# Antibody Fv design against the stress responsive A/B barrel domain from Bauldia

Target sequence: MHTHTVFFWLKDDVDESGSEAFWKGLDLLTREPHVRDRRIGKPAATSRDVVDSTYACAIVLRFDDLSDHDAYQVSDEHQAFLDACLGMISRVQVYDVAETD

Starting Fv, with heavy (HC) and light (LC) chains each numbered sequentially: VH: QVQLLESGAVLARPGTSVKISCKASGFIIIFYVFHWVKQRPGQGLEWIGGNLPILGIKMYDPKFQGRVTITADTSTSTVFMELSSLRSEDTAVYYCARRYAGSLGYWGQGTLVTVSS VL: DIQMTQSPSSLSASVGDRVTITCKASQDIYDRLSWYQQKPEKAPKSLIYYADFLQDGVPSRFSGSGSGTDYTLTISSLQPEDFATYYCLQSLDLPRTFGGGTKVEIK

Co-folded model of the target and the binder:
């Protein structure tokens, strides 16, 4: 099992309609057929020093294996997301987790 | 506007390597998945592999058994495929291609590689 | 690997005929199927994507249909310039896999 977690920061000039388009882009992206489970959200209302709540959006995607994850990354859905949304992103942070038995 | 221009035909000896270039114009190469396709004389199309440079992803069909290396050079807007340990069955036309819509919509003109015995 | 079985391997037809070519996938590919035309000594040309969407600049006599594992390319009225070999490609899984091709010959 492979878990792919991504945090997105948006550019300062992205307004409300741009933010809505970005959320729609994430929804379409994460419906790619290899995605077994998807979680999409915003920073939770928590306030400890170790909590980074500076991102705008997060996705947590689960795949059966690394091969399915790679097929997702080169899919038409992913390319469409890059075409529509890459210009709104200022920073991306990715964590890829191989699940232990 | 979008164009893929491949390097010229190659005559190679068995056991050597060949590196084919695919120079892109009209777009920024790191944002797109590139594919390489083989076609032996009189035969069908065979997918070799591809890459998505922005993510550092490289994909290869296992049939090539680690003999293929795909790289990209953003400064020259060029994608490369290197095939090592050449054999007679590697004699083929090699195409680079890029996604457009839901298909391989842009193709290079093909590079003929001839492996002489 | 997803296997693509394309049929027929060749056919002969007259100008004006309706021609159909089929591809069968070894598993559901969720319409991630594209069709290509290749003329001798030329690069392939994309015709259809996502099973049934016509690529820019492709004549309307070409159409795609199907879902799941079974897909069809149709030429509604064959023209002399349609002499070519046709291929399907699945783009769901890695490795990408082509069908074996269908050579269309004009009588």
């Amino acid at each position: 099992m492979h878990t792919h977690t991504v945090f997105f920061w948006l550019k300062d000039d992205v307004d409300e309609s741009g933010s809505e388009a970005f959320w729609k882009g994430l929804d379409l992206l994460t419906r790619e057929p290899h995605v077994r489970d998807r979680r999409i959200g915003k920073p939770a209302a928590t306030s400890r020093d170790v909590v980074d709540s500076t991102y705008a959006c997060a996705i947590v995607l689960r795949f059966d294996d690394l091969s399915d994850h790679d097929a997702y990354q080169v899919s038409d859905e992913h390319q469409a997301f890059l075409d529509a949304c890459l210009g709104m992103i200022s920073r991306v942070q990715v964590y890829d987790v191989a699940e232990t038995d | 506007q979008v164009q893929l221009l491949e390097s010229g035909a190659v005559l190679a000896r068995p056991g050597t390597s060949v590196k084919i270039s695919c120079k892109a114009s009209g777009f920024i190469i790191i944002f797109y998945v590139f594919h390489w396709v083989k076609q032996r004389p009189g035969q069908g199309l065979e997918w070799i592999g591809g890459n998505l440079p922005i993510l550092g992803i490289k994909m290869y069909d296992p049939k090539f058994q680690g003999r293929v290396t795909i790289t990209a050079d953003t400064s020259t807007s060029t994608v490369f495929m290197e095939l090592s340990s050449l054999r007679s069955e590697d004699t083929a036309v090699y195409y680079c291609a890029r996604r457009y819509a839901g298909s391989l919509g842009y193709w290079g003109q093909g590079t003929l590689v001839t492996v002489s015995s | 690997d997803i296997q693509m079985t394309q049929s027929p391997s060749s056919l002969s037809a007259s100008v004006g005929d309706r021609v159909t070519i089929t591809c069968k996938a070894s598993q559901d590919i969720y319409d991630r199927l594209s069709w290509y035309q290749q003329k001798p000594e030329k690069a392939p040309k994309s015709l259809i994507y996502y099973a049934d969407f016509l690529q820019d600049g492709v004549p309307s006599r070409f159409s795609g249909s199907g879902s799941g594992t079974d897909y069809t390319l149709t030429i509604s009225s064959l023209q002399p310039e349609d002499f070519a070999t046709y291929y399907c490609l699945q783009s769901l899984d890695l490795p990408r896999t082509f069908g074996g091709g269908t050579k269309v010959e004009i009588k």

All structures and binding outcomes here are computed predictions, not measurements.

## Mutant 1

With HC Tyr32 to His, in CDR-H1, computed binding goes down from the starting design, the first reference. Tyrosine only grazes target Gln79 and Asp83, yet the histidine mutant cannot be placed confidently. Such slight contacts do not explain the loss.

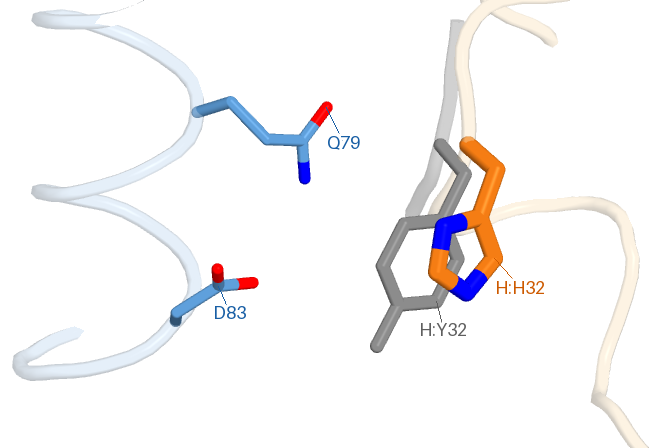
HC Tyr32 to His near target Gln79 and Asp83, with the old side chain gray, the new one orange and target residues blue. The close-ups each come from a single predicted structure, whose polar contacts are dashed; the description keeps to bonds found in a majority of the models.

## Mutant 2

HC Ile57 to Leu, HC Arg99 to Leu and LC Leu92 to Phe together send computed binding up. In CDR-H2, Leu57 keeps target Gln73 and also reaches Asp70. In CDR-H3, Leu99 still lies against target Asp76 and Gln79, but gives up arginine's salt bridges to Asp76 and Asp83. In CDR-L3, Phe92 covers target Pro33 and His34 and adds a backbone hydrogen bond to His34. HC Val33 gains one to target Gln79.

Better fit may outweigh the lost charge pairing, though no mutation is isolated. This mutant becomes the reference.

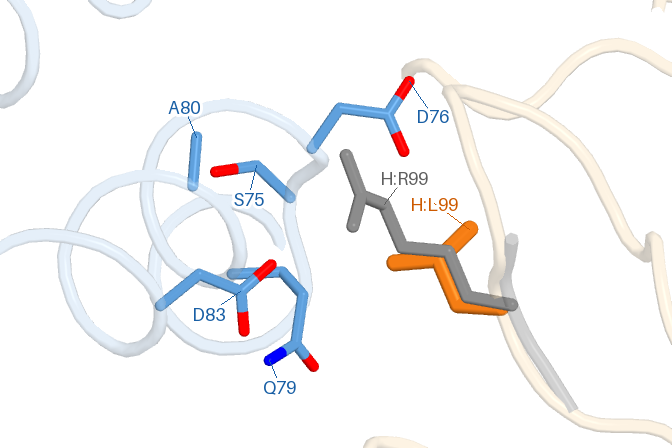
HC Arg99 to Leu beside target Asp76, Gln79 and Asp83.

## Mutant 3

Computed binding goes down with HC Leu57 to Ile, LC Gln55 to Glu and LC Phe92 to Leu. The reversions lose the contact with target Asp70 and the backbone bond to His34, while LC Ser91 gains a hydrogen bond to target Asp76. LC position 55 has no stable contact either way, so the reversions are the likelier cause.

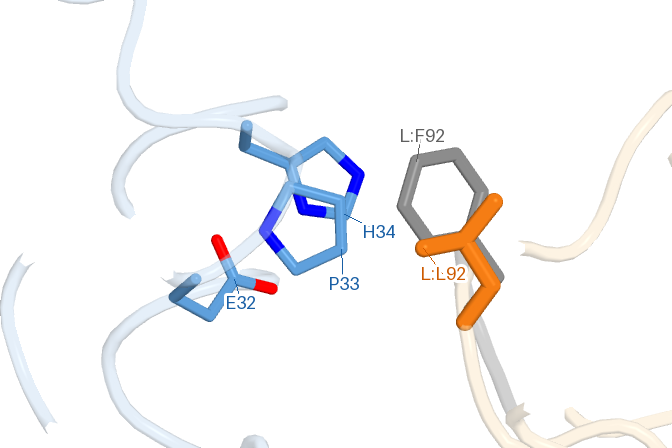
LC Phe92 to Leu beside target Glu32, Pro33 and His34.

## Mutant 4

LC Asp93 to Asn leaves computed binding about level. Both side chains hydrogen-bond to target His34. The amide removes a negative charge near target Asp68, but that repulsion apparently costs little. The reference keeps Asp93.

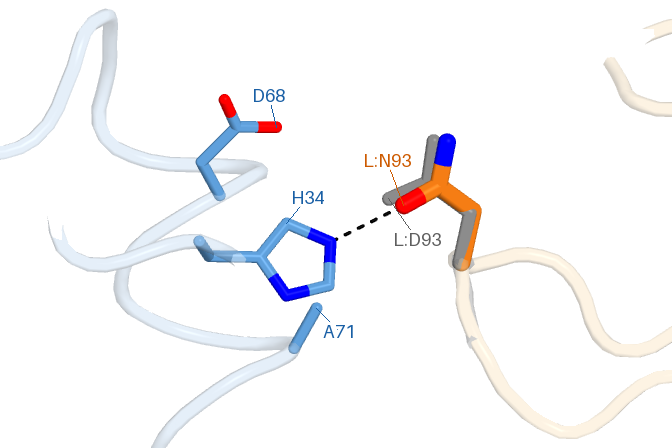
LC Asp93 to Asn among target His34, Asp68 and Ala71.

## Mutant 5

For HC Ile28 to Asp, Lys58 to Thr, Leu99 to Asn and Ala101 to Lys, computed binding goes up. Positions 28, 58 and 101 make no lasting target contact before or after. Leu99 rests against target Asp76 and Gln79, whereas Asn99 only brushes Val74 and Asp76, and HC Val33 loses its bond to Gln79.

A small amide may suit these polar surroundings, but the contacts do not account for the gain. All four mutations enter the reference.

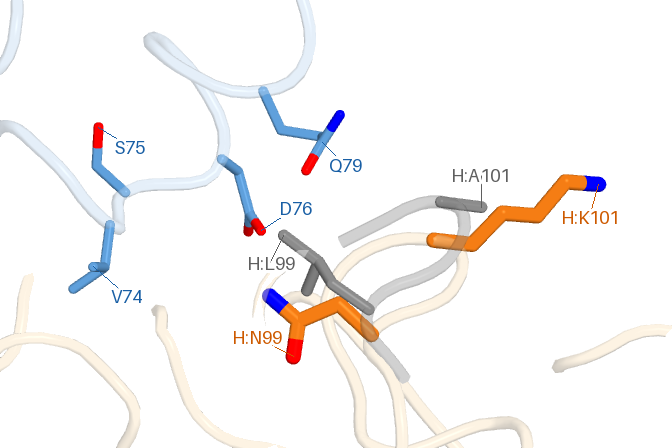
HC Leu99 to Asn and Ala101 to Lys, with target Val74, Asp76 and Gln79.

## Mutant 6

Combining HC Leu57 to Thr, LC Asp93 to Tyr and LC Leu94 to Pro drives computed binding sharply down. Thr57 adds a hydrogen bond to target Gln73 and contact with Val74. Tyr93 trades its bond to target His34 for bonds to Ser67 and Asp68. Pro94 keeps target Ala71 but loses Asp70.

Despite further new heavy-chain contacts, HC Tyr32 leaves target Gln79 and LC Tyr50 loses its hydrogen bond to Asp76. Those losses, or proline's constraint on CDR-L3, may outweigh the additions.

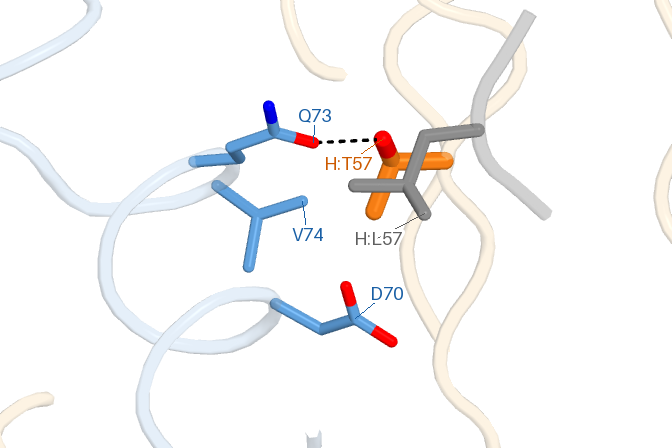
HC Leu57 to Thr beside target Asp70, Gln73 and Val74.

## Mutant 7

HC Phe31 to Gly takes computed binding down. The backbone hydrogen bond to target Gln79 survives, but the ring's packing against Leu86 is gone. HC Leu57 also loses target Asp70, while HC Leu52 picks up Leu82. The ring probably matters as hydrophobic cover for Leu86.

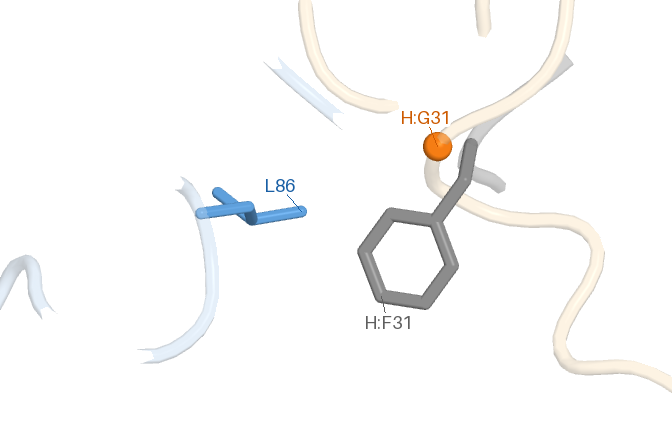
HC Phe31 to Gly beside target Leu86.

## Mutant 8

With HC Leu52 to Arg, Ile54 to Leu, Gly56 to Asp and Leu57 to Lys, all in CDR-H2, computed binding goes down. Arg52 replaces faint contacts with hydrogen bonds to target Gln79 and the Gln73 backbone, and HC Asn99 also bonds to Gln79. Leu54 moves from target Leu86 to Leu82, and position 56 stays out of contact. Lys57 forms a salt bridge with target Asp70 but leaves Gln73. The new polar bonds may not repay the cost of shedding water and losing packing.

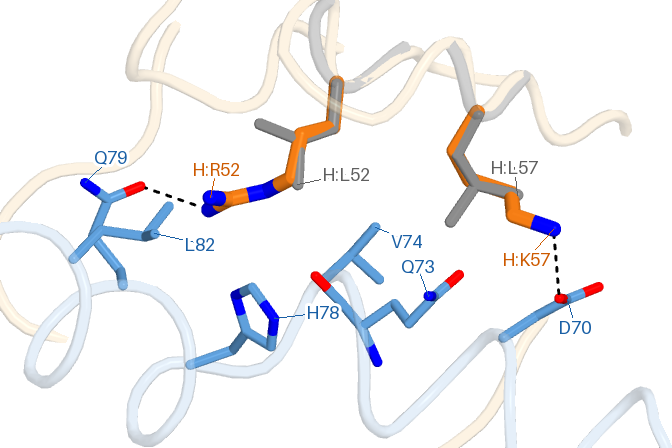
HC Leu52 to Arg and Leu57 to Lys, with target Asp70, Gln73 and Gln79.

## Mutant 9

Computed binding goes far down with HC Val33 to Pro, HC Leu57 to Ile, LC Tyr30 to Trp and LC Arg32 to Ser. In the reference, Val33 meets target Val74, Leu57 meets Asp70 and Gln73, and both CDR-L1 residues lie against Pro33. Arg32 also pairs with target Glu77, a salt bridge serine cannot make. The mutant has no reliable pose, so the cause stays open.

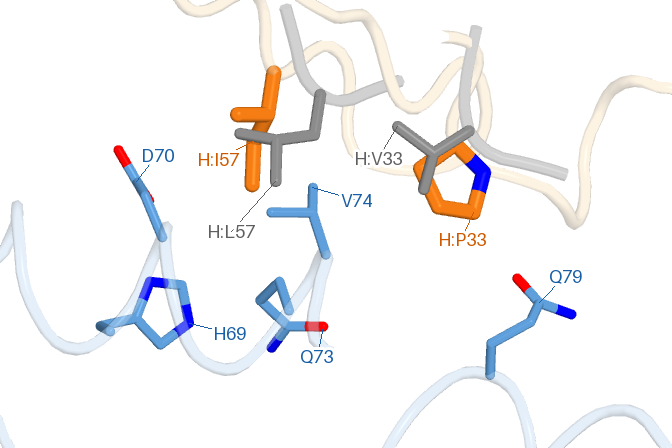
HC Leu57 to Ile and Val33 to Pro, with target Asp70, Gln73 and Val74.

## Mutant 10

LC Tyr50 to Leu, in CDR-L2, brings computed binding down. Tyrosine both packs against target Asp76 and hydrogen-bonds to it, while leucine holds no contact. The carboxylate appears to favor a partner with reach and a hydrogen-bond donor.

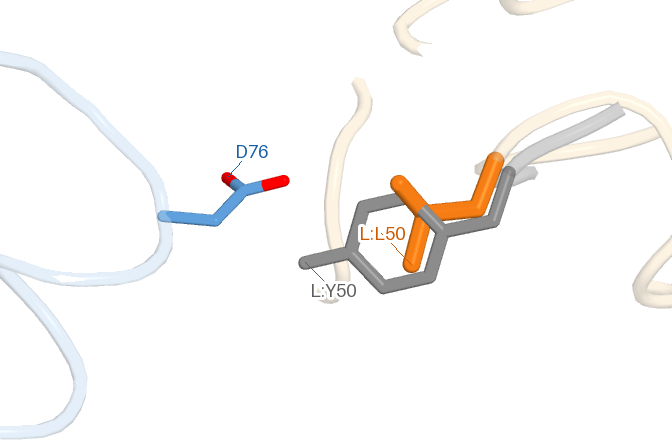
LC Tyr50 to Leu beside target Asp76.

## Mutant 11

HC Tyr32 to Phe, HC Leu55 to Phe, LC Tyr30 to Glu and LC Leu94 to Met send computed binding steeply down. The original residues contact target Gln79, Gln73, Pro33 and the Asp70–Ala71 stretch, respectively. Glutamate adds negative charge against an already acidic surface, but without a trustworthy pose no single mutation can be blamed.

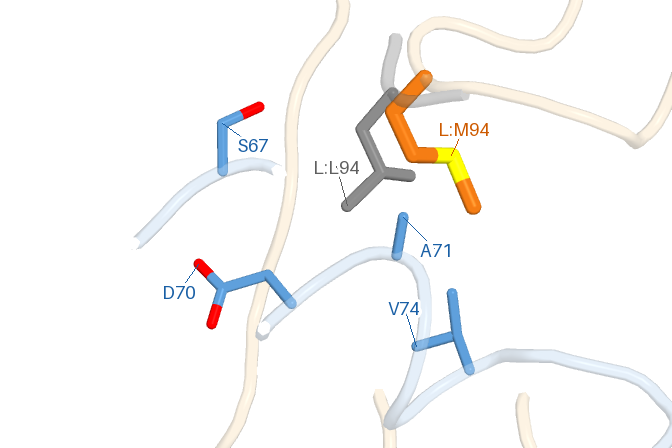
LC Leu94 to Met among target Asp70, Ala71 and Val74.

## Mutant 12

With HC Phe31 to Ser, HC Gly102 to Glu, LC Tyr30 to Glu and LC Tyr50 to Phe, computed binding goes a long way down. The pose moves. Ser31 keeps the backbone bond to target Gln79 but loses Leu86, while Glu30 still touches Pro33. Phe50, lacking the hydroxyl, lets go of target Asp76. Glu102 presses against that aspartate where glycine only skimmed it, so Asp76 exchanges a donor for a probably repulsive neighbor.

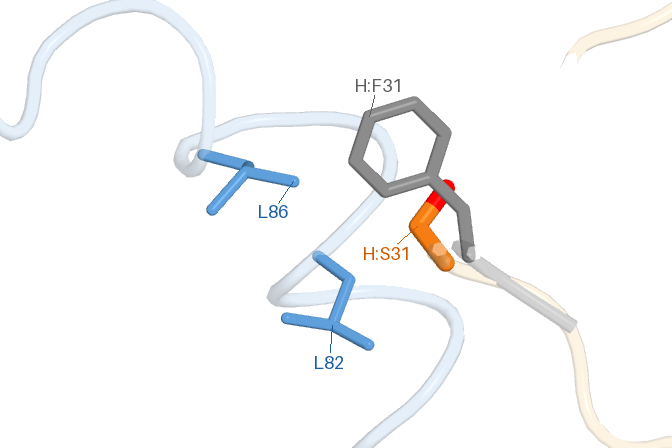
HC Phe31 to Ser beside target Leu82 and Leu86.

## Mutant 13

HC Tyr100 to Gly moves computed binding up. Tyrosine has no stable target contact, and glycine hardly touches target Asp76. The new contacts come from neighbors: HC Asn99 hydrogen-bonds to target Gln79, and the HC Gly102 backbone to Asp76. Glycine's flexibility probably lets CDR-H3 settle against the target. This mutant is the new reference.

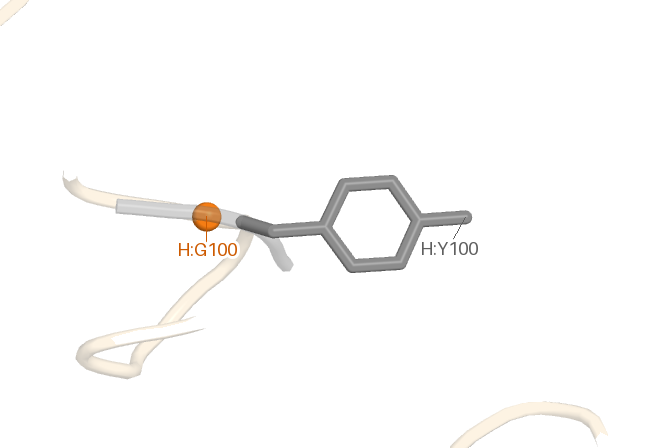
HC Tyr100 to Gly, with no target residue near enough to be drawn.

## Mutant 14

Computed binding goes sharply down for HC Val33 to Leu, HC Asn99 to Lys and LC Leu94 to Tyr. Val33 and Leu94 both meet target Val74 in the reference, and Asn99 bonds to Gln79. Every replacement is larger, so crowding is plausible, but the pose is too uncertain to show it.

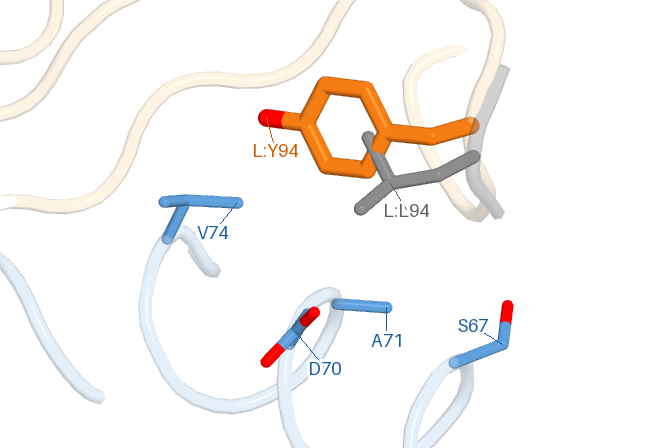
LC Leu94 to Tyr among target Asp70, Ala71 and Val74.

## Mutant 15

HC Ile54 to Leu, HC Leu57 to Asn, LC Tyr30 to Asn and LC Tyr50 to Phe pull computed binding far down. No dependable pose emerges. The asparagines replace larger groups lying against target Asp70, Gln73 and Pro33, Phe50 lacks the donor for Asp76, and Leu54 reshapes a partner of Leu86. Any of these could contribute.

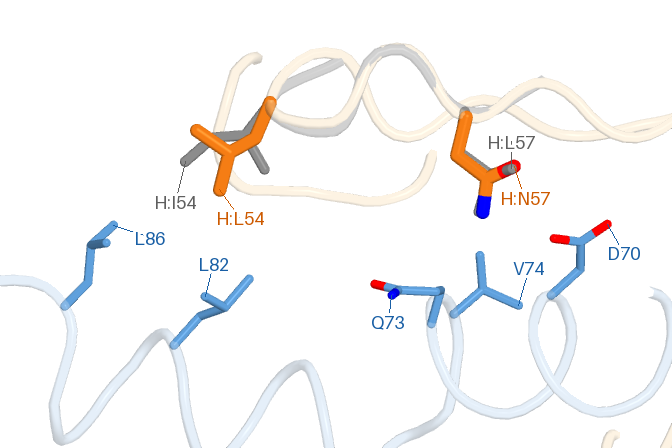
HC Leu57 to Asn and Ile54 to Leu, with target Asp70, Gln73 and Leu86.

## Mutant 16

With HC Phe31 to Asn, HC Leu55 to Lys, LC Tyr30 to Ser and LC Leu94 to Tyr, computed binding goes steeply down. Asn31 loses target Leu86, and Ser30 loses Pro33. Lys55 keeps target Gln73 and adds a salt bridge to Asp70. Tyr94 bonds to the target Val74 backbone but leaves Asp70 and Ala71.

The Fv repositions, moving HC Tyr32 from target Gln79 to Leu82 and Leu86 and breaking the HC Asn99 bond to Gln79. New polar contacts again seem a poor exchange for lost packing.

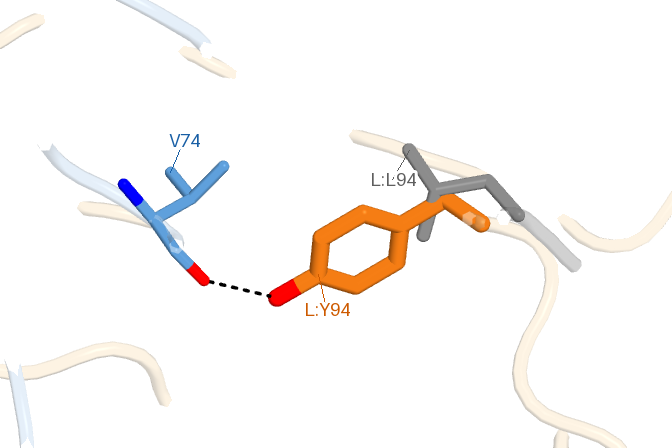
LC Leu94 to Tyr beside target Val74, with the old binder overlaid on the new pose.

## Mutant 17

After LC Phe53 to Asn, computed binding is essentially unchanged. Neither side chain engages the target from this CDR-L2 position, which likely explains the tolerance. The reference keeps Phe53.

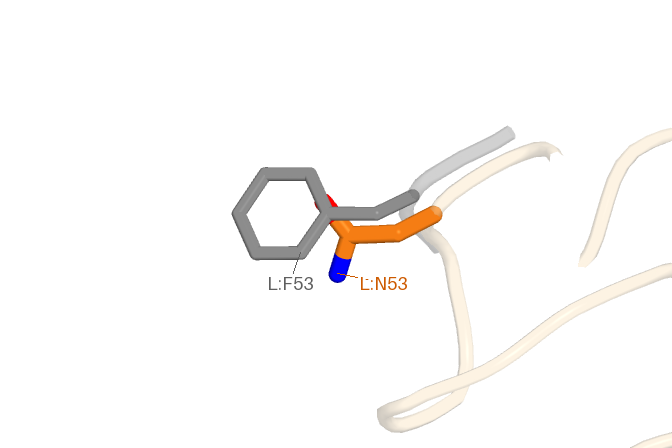
LC Phe53 to Asn, with no target residue within drawing distance.

## Final design

Mutant 13 is the best overall, with a confidently predicted interface and computed binding far above the start. It carries HC Asp28, Leu57, Thr58, Asn99, Gly100 and Lys101, plus LC Phe92.

Final sequence: VH: QVQLLESGAVLARPGTSVKISCKASGFDIIFYVFHWVKQRPGQGLEWIGGNLPILGLTMYDPKFQGRVTITADTSTSTVFMELSSLRSEDTAVYYCARNGKGSLGYWGQGTLVTVSS VL: DIQMTQSPSSLSASVGDRVTITCKASQDIYDRLSWYQQKPEKAPKSLIYYADFLQDGVPSRFSGSGSGTDYTLTISSLQPEDFATYYCLQSFDLPRTFGGGTKVEIK

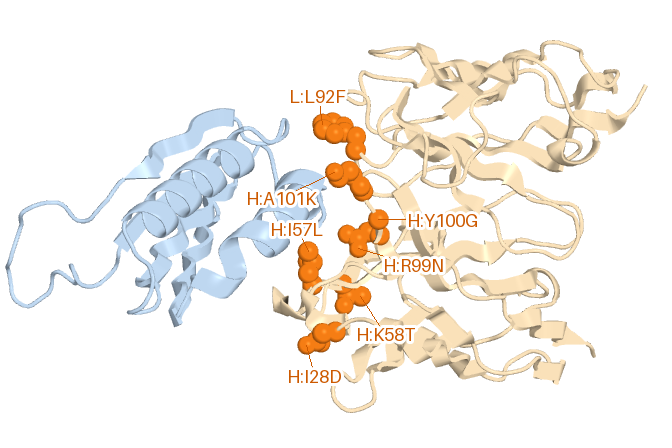
The final complex, with the target pale blue, the binder pale orange and side chains that differ from the start as orange spheres.

## What this target wants

The predictions favor hydrophobic cover along the target's helical surface: HC Phe31 and Ile54 on Leu86, HC Leu55 and Leu57 on Gln73, and HC Val33, HC Met59 and LC Leu94 around Val74. The target's Pro33–His34 loop takes aromatic rings from LC Tyr30 and Phe92, with LC Arg32 pairing with nearby Glu77 and Asp or Asn at LC 93 bonding to His34.

Target Asp76 and Gln79 favor neutral hydrogen-bond donors. LC Tyr50 and the HC Gly102 backbone serve Asp76, while HC Asn99 and the HC Phe31 backbone serve Gln79, with HC Tyr32 alongside. Single mutations support keeping HC Phe31, Tyr32 and Gly100 and LC Tyr50. The other preferences rest on combined mutants or modelled contacts.

The predictions argue against removing those three rings and, less directly, against placing an acid beside Asp76, enlarging the residues around Val74, or trading packing for salt bridges to Asp70.